# Side-chain replacements in a nanobody directed at a Tdi1 domain protein

A tyrosine on a strand of the target lay against several CDR2 residues of the starting nanobody. Nearby, a helix and the target's N-terminal loop completed the site. The target was a T6SS immunity protein Tdi1 C-terminal domain-containing protein from Actinomycetes, possibly a single domain of it.

Target sequence: MQLIRQFAPETAAAALEEWLWLPGLDDLAPLAFSAFGDAFLYTAEGVWFLDTIEGTLTREWNNPAELQDALNTIEGEDRFLLGGLVHAASEAGIEPSESEVLSFKVPPILGGQFEADNVAACDFEVALSIAGQLHRQLKDVPPGTTISGFSLDQAE

Starting nanobody: QVQLVESGGGLVQAGGSLRLSCAASGFTFSILILWWYRQAPGKEREWVAAIPAGSPVAWYADSVKGRFTISRDNAKNTVYLQMNSLKPEDTAVYYCNVLMVFKNTQFETYWGQGTQVTVSA

Predicted starting complex, target first:
Amino acid sequence: MQLIRQFAPETAAAALEEWLWLPGLDDLAPLAFSAFGDAFLYTAEGVWFLDTIEGTLTREWNNPAELQDALNTIEGEDRFLLGGLVHAASEAGIEPSESEVLSFKVPPILGGQFEADNVAACDFEVALSIAGQLHRQLKDVPPGTTISGFSLDQAE
Amino acid sequence: QVQLVESGGGLVQAGGSLRLSCAASGFTFSILILWWYRQAPGKEREWVAAIPAGSPVAWYADSVKGRFTISRDNAKNTVYLQMNSLKPEDTAVYYCNVLMVFKNTQFETYWGQGTQVTVSA
């Protein structure tokens, strides 16, 4: 299973639509995605990481050479690519199609565990849309708040 | 298997222009980034320009910004480097390089033979 995924520009744009509430995201171009649909995005001036599990967008690198160096370390692979969990999912027989990514059955922000039995294949656009809508609704909710429901729109 | 063939180097006066080409073939994996590097005598190889396979937005080293332009023609599997306002310090062997996604975590890089650019004062 590949740790780095690529999608057509229109597919990437559609997948990120529900994340546009993050300041600055609409100024960035997609570069690549992790197996879990986390995004590497860029301008001529830097490289950003969209963490769809934590719901954050951070500028992590100054140029693509720094990105390459970081992803070639054990620490970078674990932090940005979840390489250990991708391997565990593959061992469990979870095989996403060309249009799918790995996704959490119960998102970690809602108490889901980083284990293969909490992982499934999901359509790329659907997975990112659900995560974006979830994090938009949670962004101002204090830790430990009891959560009784969410509103989700149908992804295209 | 993967082959990269650079061309377009030569001797040019300061202030002149050159256009380098790199023909790429033999790919079995997705290309992530196409690069131009250069290596001057007695110096380490350094990147000068990079372009992702799927986007027109490119990166440039500070030393070449505004003078060099990287571009690609996906139909021909070819990457170009337009070099304008050349300076003697641009003298180097220029290499194209392809960063490919290969297996799980392995980024494989492939290098061509290089093409010499010499800029005379």

All structures were computed, and every effect was inferred by comparing models rather than measured. Numbering is sequential along each chain, not by an antibody scheme. Each round began from the parent sequence, the best design up to that point.

## P52->T + F107->L + T109->R

The binder's P52, in CDR2, rested on target L31 and Y42. In CDR3, F107 met target I4, L71 and N72, and T109 grazed Q68. Against the target, the variant was predicted to perform worse than the parent sequence. It could not be placed reliably, and no single replacement could be blamed.

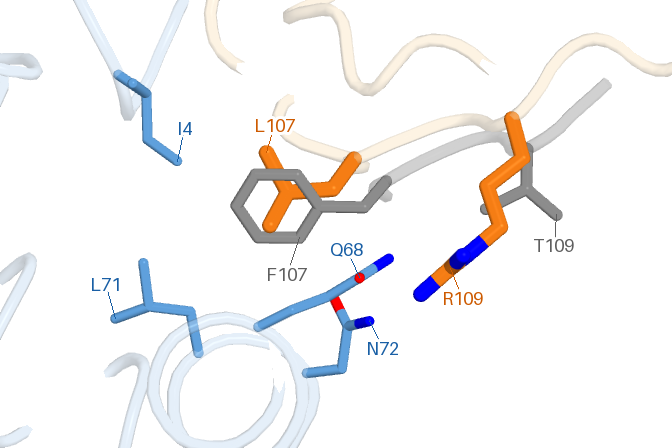
F107->L and T109->R near target I4, Q68, L71 and N72, with old side chains gray, new ones orange and target residues blue. The close-ups each come from a single predicted structure, whose polar contacts are dashed; the description keeps to bonds found in a majority of the models.

## I31->T + S55->M + V57->I

The backbone of binder I31, in CDR1, hydrogen-bonded to target Q6. In CDR2, S55 and V57 both touched and hydrogen-bonded to target Y42, and V57 also reached A44. Predicted recognition was poorer than in the parent sequence. The binding geometry was uncertain; larger side chains may have crowded the tyrosine, though none was tested alone.

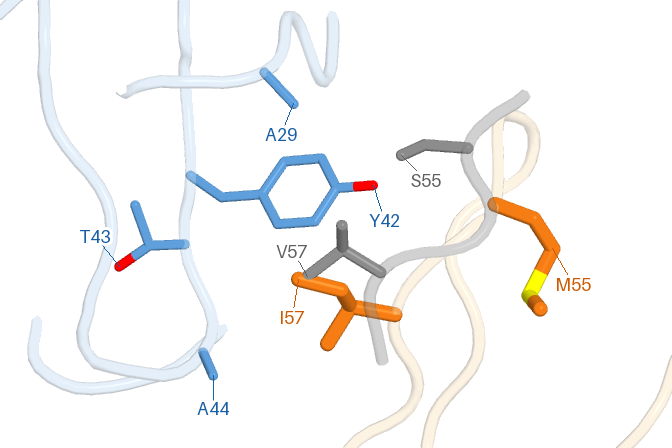
V57->I and S55->M beside target Y42, T43 and A44.

## L32->M

The binder's L32, in CDR1, lay against target L31. The change hurt predicted binding. No dependable complex emerged, perhaps because flexible methionine replaced branched leucine poorly in this parent sequence.

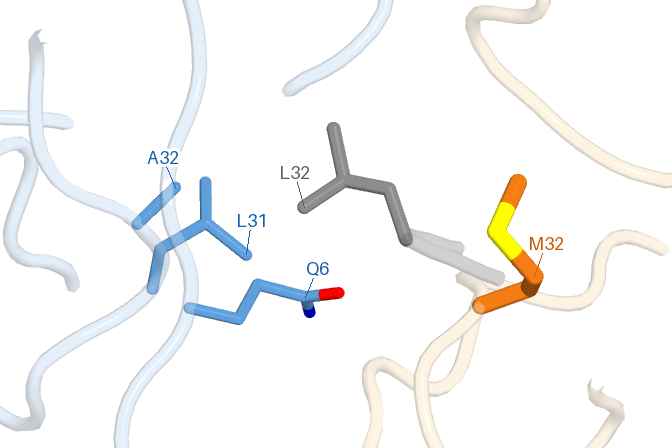
L32->M laid onto the earlier pose, with target Q6, L31 and A32.

## P52->G

Here the binder proline touching target L31 and Y42 was replaced alone. Modelled binding was diminished, and the nanobody's position was unresolved. Glycine removes both a nonpolar ring and a backbone restraint, either of which may have mattered.

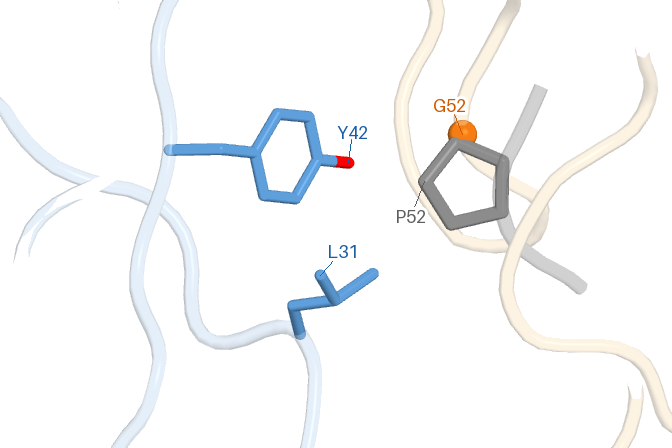
P52->G next to target L31 and Y42.

## S30->L + P52->W + L99->Q

Binder S30, in CDR1, brushed target Q6, P52 lay on target L31 and Y42, and L99, in CDR3, met Q68. With these replacements in place, predicted binding fell. No trustworthy arrangement was found. Tryptophan may have been too bulky, but the other replacements confounded that reading.

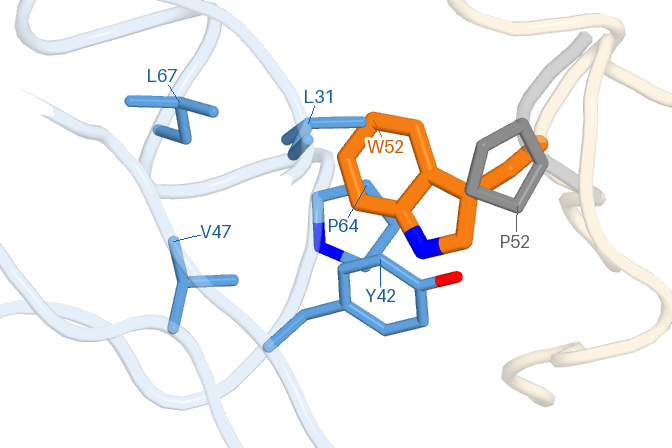
P52->W among target L31, Y42, V47, P64 and L67.

## F107->Y

The binder's F107 lay against target I4, L71 and N72. With tyrosine there, the binder was predicted to hold the target more firmly, and the variant became the parent sequence. Y107 only skimmed target Q2, and binder W59 lost contact with target L31. These contacts did not explain the gain, although a hydroxyl might suit a more exposed position.

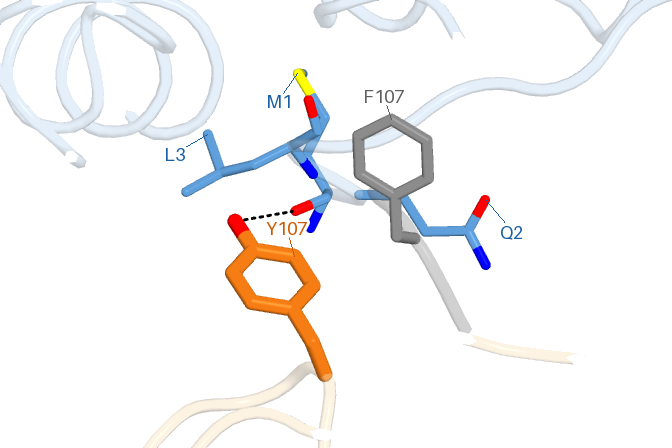
F107->Y with the old binder laid onto the new pose, near target M1, Q2 and L3.

## S55->G

Binder S55 now leaned on target Y42 without its earlier hydrogen bond. The glycine variant was predicted to perform far worse than the parent sequence. Its placement was unreliable, suggesting that even this small side chain supported the tyrosine contact or the shape of CDR2.

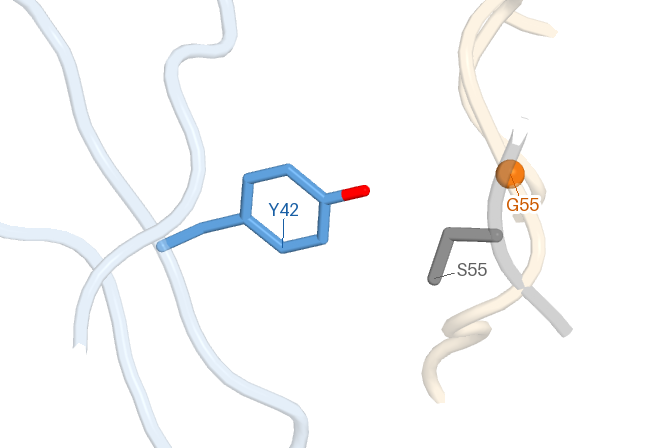
S55->G beside target Y42.

## I31->F

The binder's I31 by now made only marginal contact with target Q6. Predicted recognition was about equal to that of the parent sequence, which was retained. F31 likewise just grazed Q6, while the nanobody shifted so that its L32 touched target P9 and F33 and formed a backbone hydrogen bond with Q6. The added contacts brought no evident benefit.

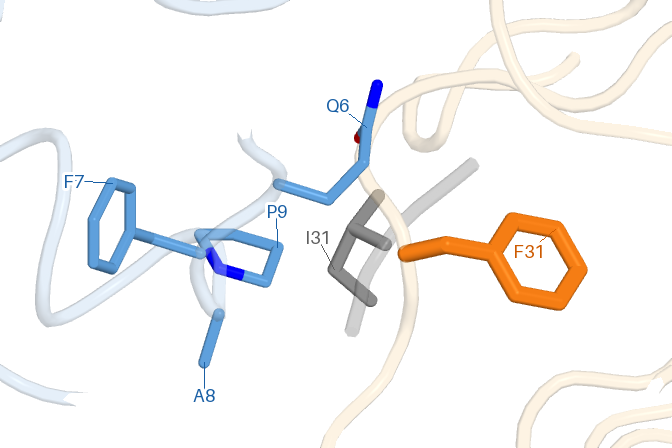
I31->F near target Q6, F7, A8 and P9.

## F102->M

In CDR3, binder F102 sat against target I4 and L71. The replacement hurt predicted binding severely. The complex was poorly defined, possibly because these aliphatic residues favored a broad, rigid ring over a flexible chain.

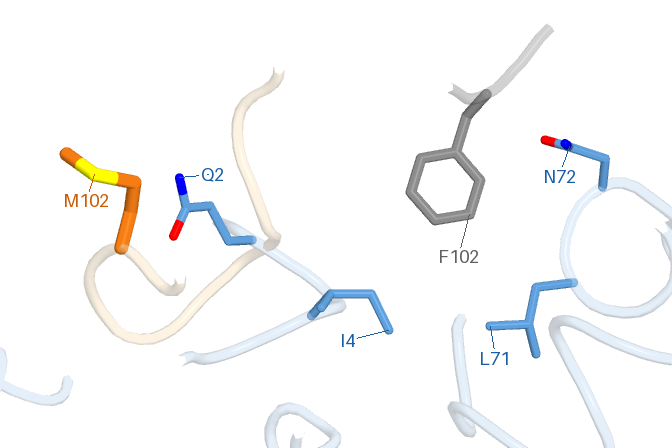
F102->M laid onto the earlier pose, with target Q2, I4, L71 and N72.

## I31->T + L32->M + M100->W

Binder I31 grazed target Q6, L32 rested on that glutamine, and M100, in CDR3, touched Q68. Modelled binding was greatly enhanced, and all three replacements entered the parent sequence.

T31 met target A8, M32 stayed on Q6, and binder K103 gained contact with N72. W100 spanned target I4, L31, A32, L67 and Q68. A large indole filling this mostly nonpolar patch was a plausible explanation, but its contribution was not isolated. L32->M, unfavorable alone earlier, was at least tolerated in this context.

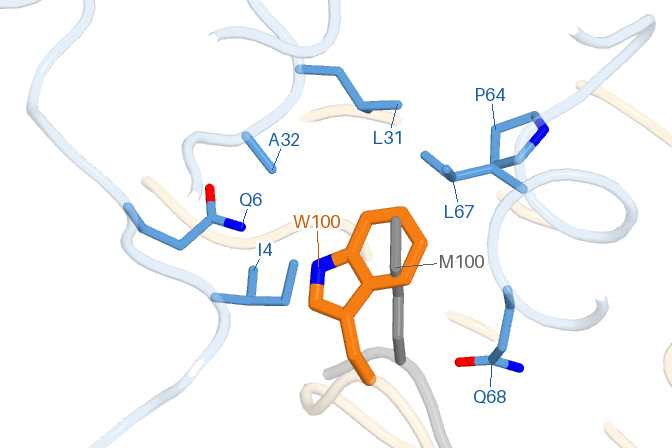
M100->W among target I4, Q6, L31, A32, P64, L67 and Q68.

## T31->N + W100->Y + Y107->I

Binder T31 touched target A8, W100 covered the patch around target L31 and L67, and Y107 lay on L3. With these replacements, predicted binding fell sharply. No credible geometry remained. Tyrosine, smaller than tryptophan, may have filled the patch poorly, though either accompanying replacement could have contributed.

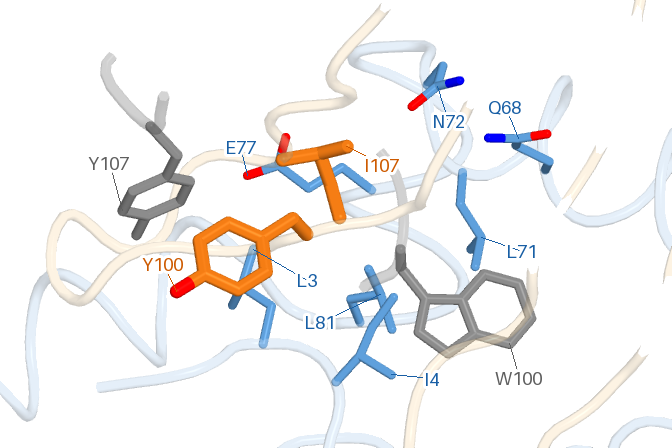
W100->Y and Y107->I with target L3, I4, Q68, L71, N72, E77 and L81.

## L99->N

The binder's L99 now scarcely reached target Q68. With asparagine, the binder was expected to hold the target more firmly, and this became the parent sequence. N99 hydrogen-bonded to target Q6 and Y107 to the backbone of target L3, while binder M32 left Q6. An underused nonpolar side chain had apparently given way to an amide able to pair with glutamine.

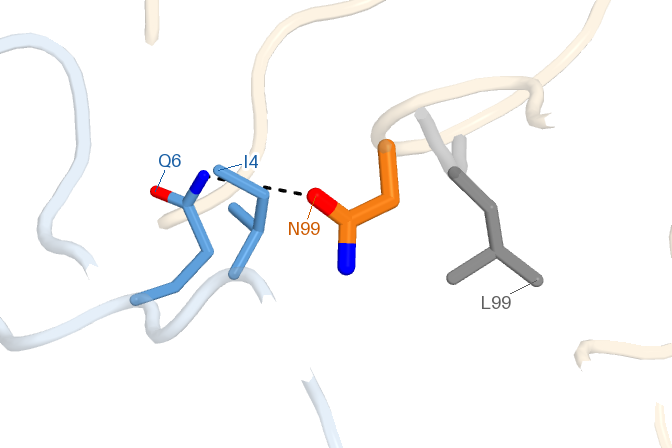
L99->N near target I4 and Q6.

## F102->W

Binder F102 still lay against target I4 and L71. The tryptophan variant was predicted to perform on par with the parent sequence and was not carried forward. W102 kept both contacts and added target L81. Taken with the methionine result, this suggested that an aromatic ring mattered more than extra size.

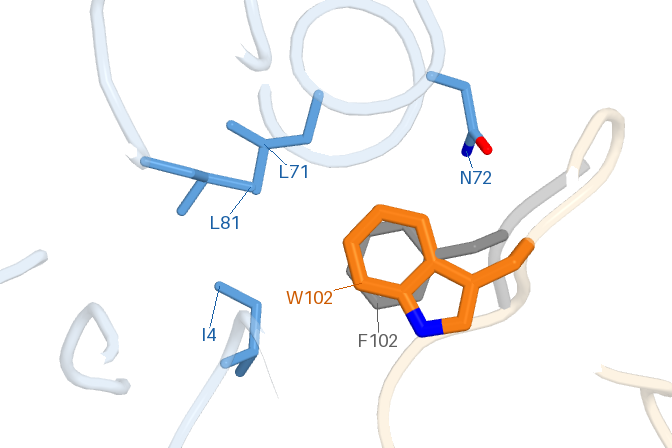
F102->W with target I4, L71, N72 and L81.

## Y107->K

Binder Y107 hydrogen-bonded to the backbone of target M1, Q2 and L3 and rested on the latter two. Predicted recognition roughly matched that of the parent sequence, which stayed unchanged. K107 made no persistent target contact, so the tyrosine's bonds to this possibly mobile terminus seemed to contribute little.

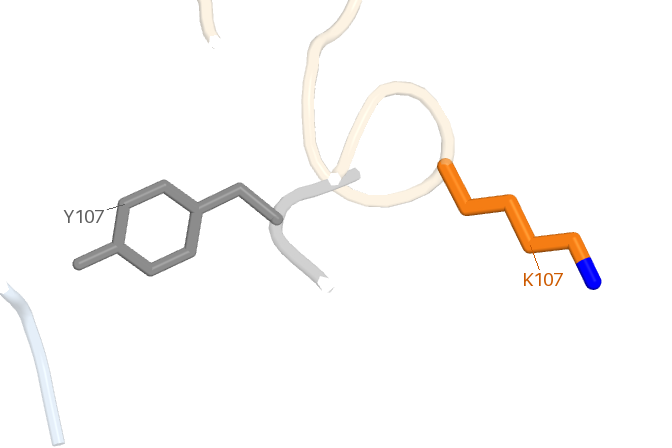
Y107->K with the old binder laid onto the new pose and no target residue close enough to be drawn.

## V101->L

In CDR3, the backbone of binder V101 hydrogen-bonded to target Q68 and N72. The change hurt predicted binding greatly and was discarded. L101 touched target L67 and kept the N72 bond, but lost that to Q68. Binder W100 lost target I4 and L31, binder I33 moved from target P64 to L31, and F102 gained L3 and E77. The longer side chain probably displaced the loop from its favorable seat.

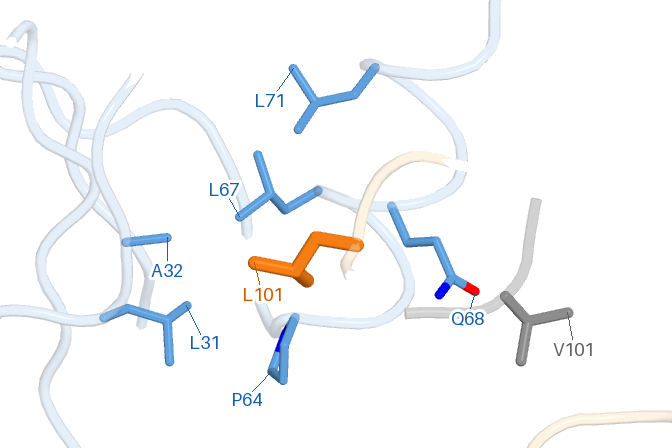
V101->L with the old binder laid onto the new pose, near target L31, A32, P64, L67, Q68 and L71.

## The resulting design and the target's preferences

The best design carried I31->T + L32->M + L99->N + M100->W + F107->Y. It was predicted to bind far better than the starting nanobody, with a confidently modelled interface.

Final sequence: QVQLVESGGGLVQAGGSLRLSCAASGFTFSTMILWWYRQAPGKEREWVAAIPAGSPVAWYADSVKGRFTISRDNAKNTVYLQMNSLKPEDTAVYYCNVNWVFKNTQYETYWGQGTQVTVSA

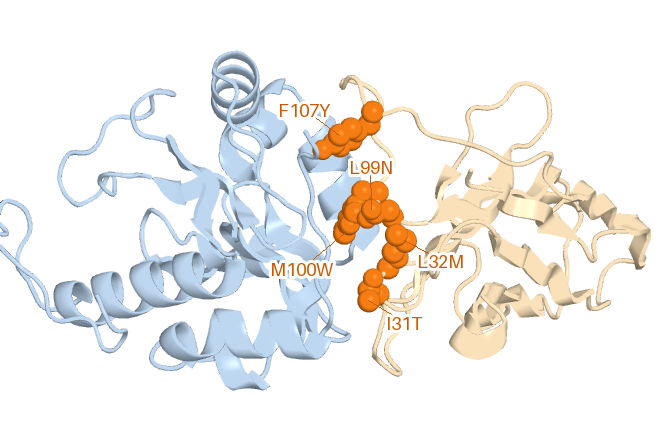
The final complex, with the target pale blue, the binder pale orange and side chains differing from the start as orange spheres.

The predictions favored an interface centered on CDR3. Binder position 99 suited an amide facing target Q6, and position 102 an aromatic ring against I4 and L71. Tryptophan at 100 covered target I4, L31, A32, P64, L67 and Q68, although it was only tested alongside other replacements. Between these rings, compact V101 left its backbone free to bond with target Q68 and N72.

Around target Y42, the models favored keeping binder P52 and S55, flanked by V57 and W59. Binder I33, W35, Y37 and W47 met the target stretch from N63 to Q68, but were never varied. Positions 31 and 107 appeared more permissive, with tyrosine preferred to phenylalanine at 107 and lysine later doing about as well as tyrosine.

The predictions argued against glycine at 52 or 55, methionine at 102 and leucine at 101. Additional contacts did not by themselves improve predicted binding, least of all when they came at the expense of those made by W100 and the CDR3 backbone.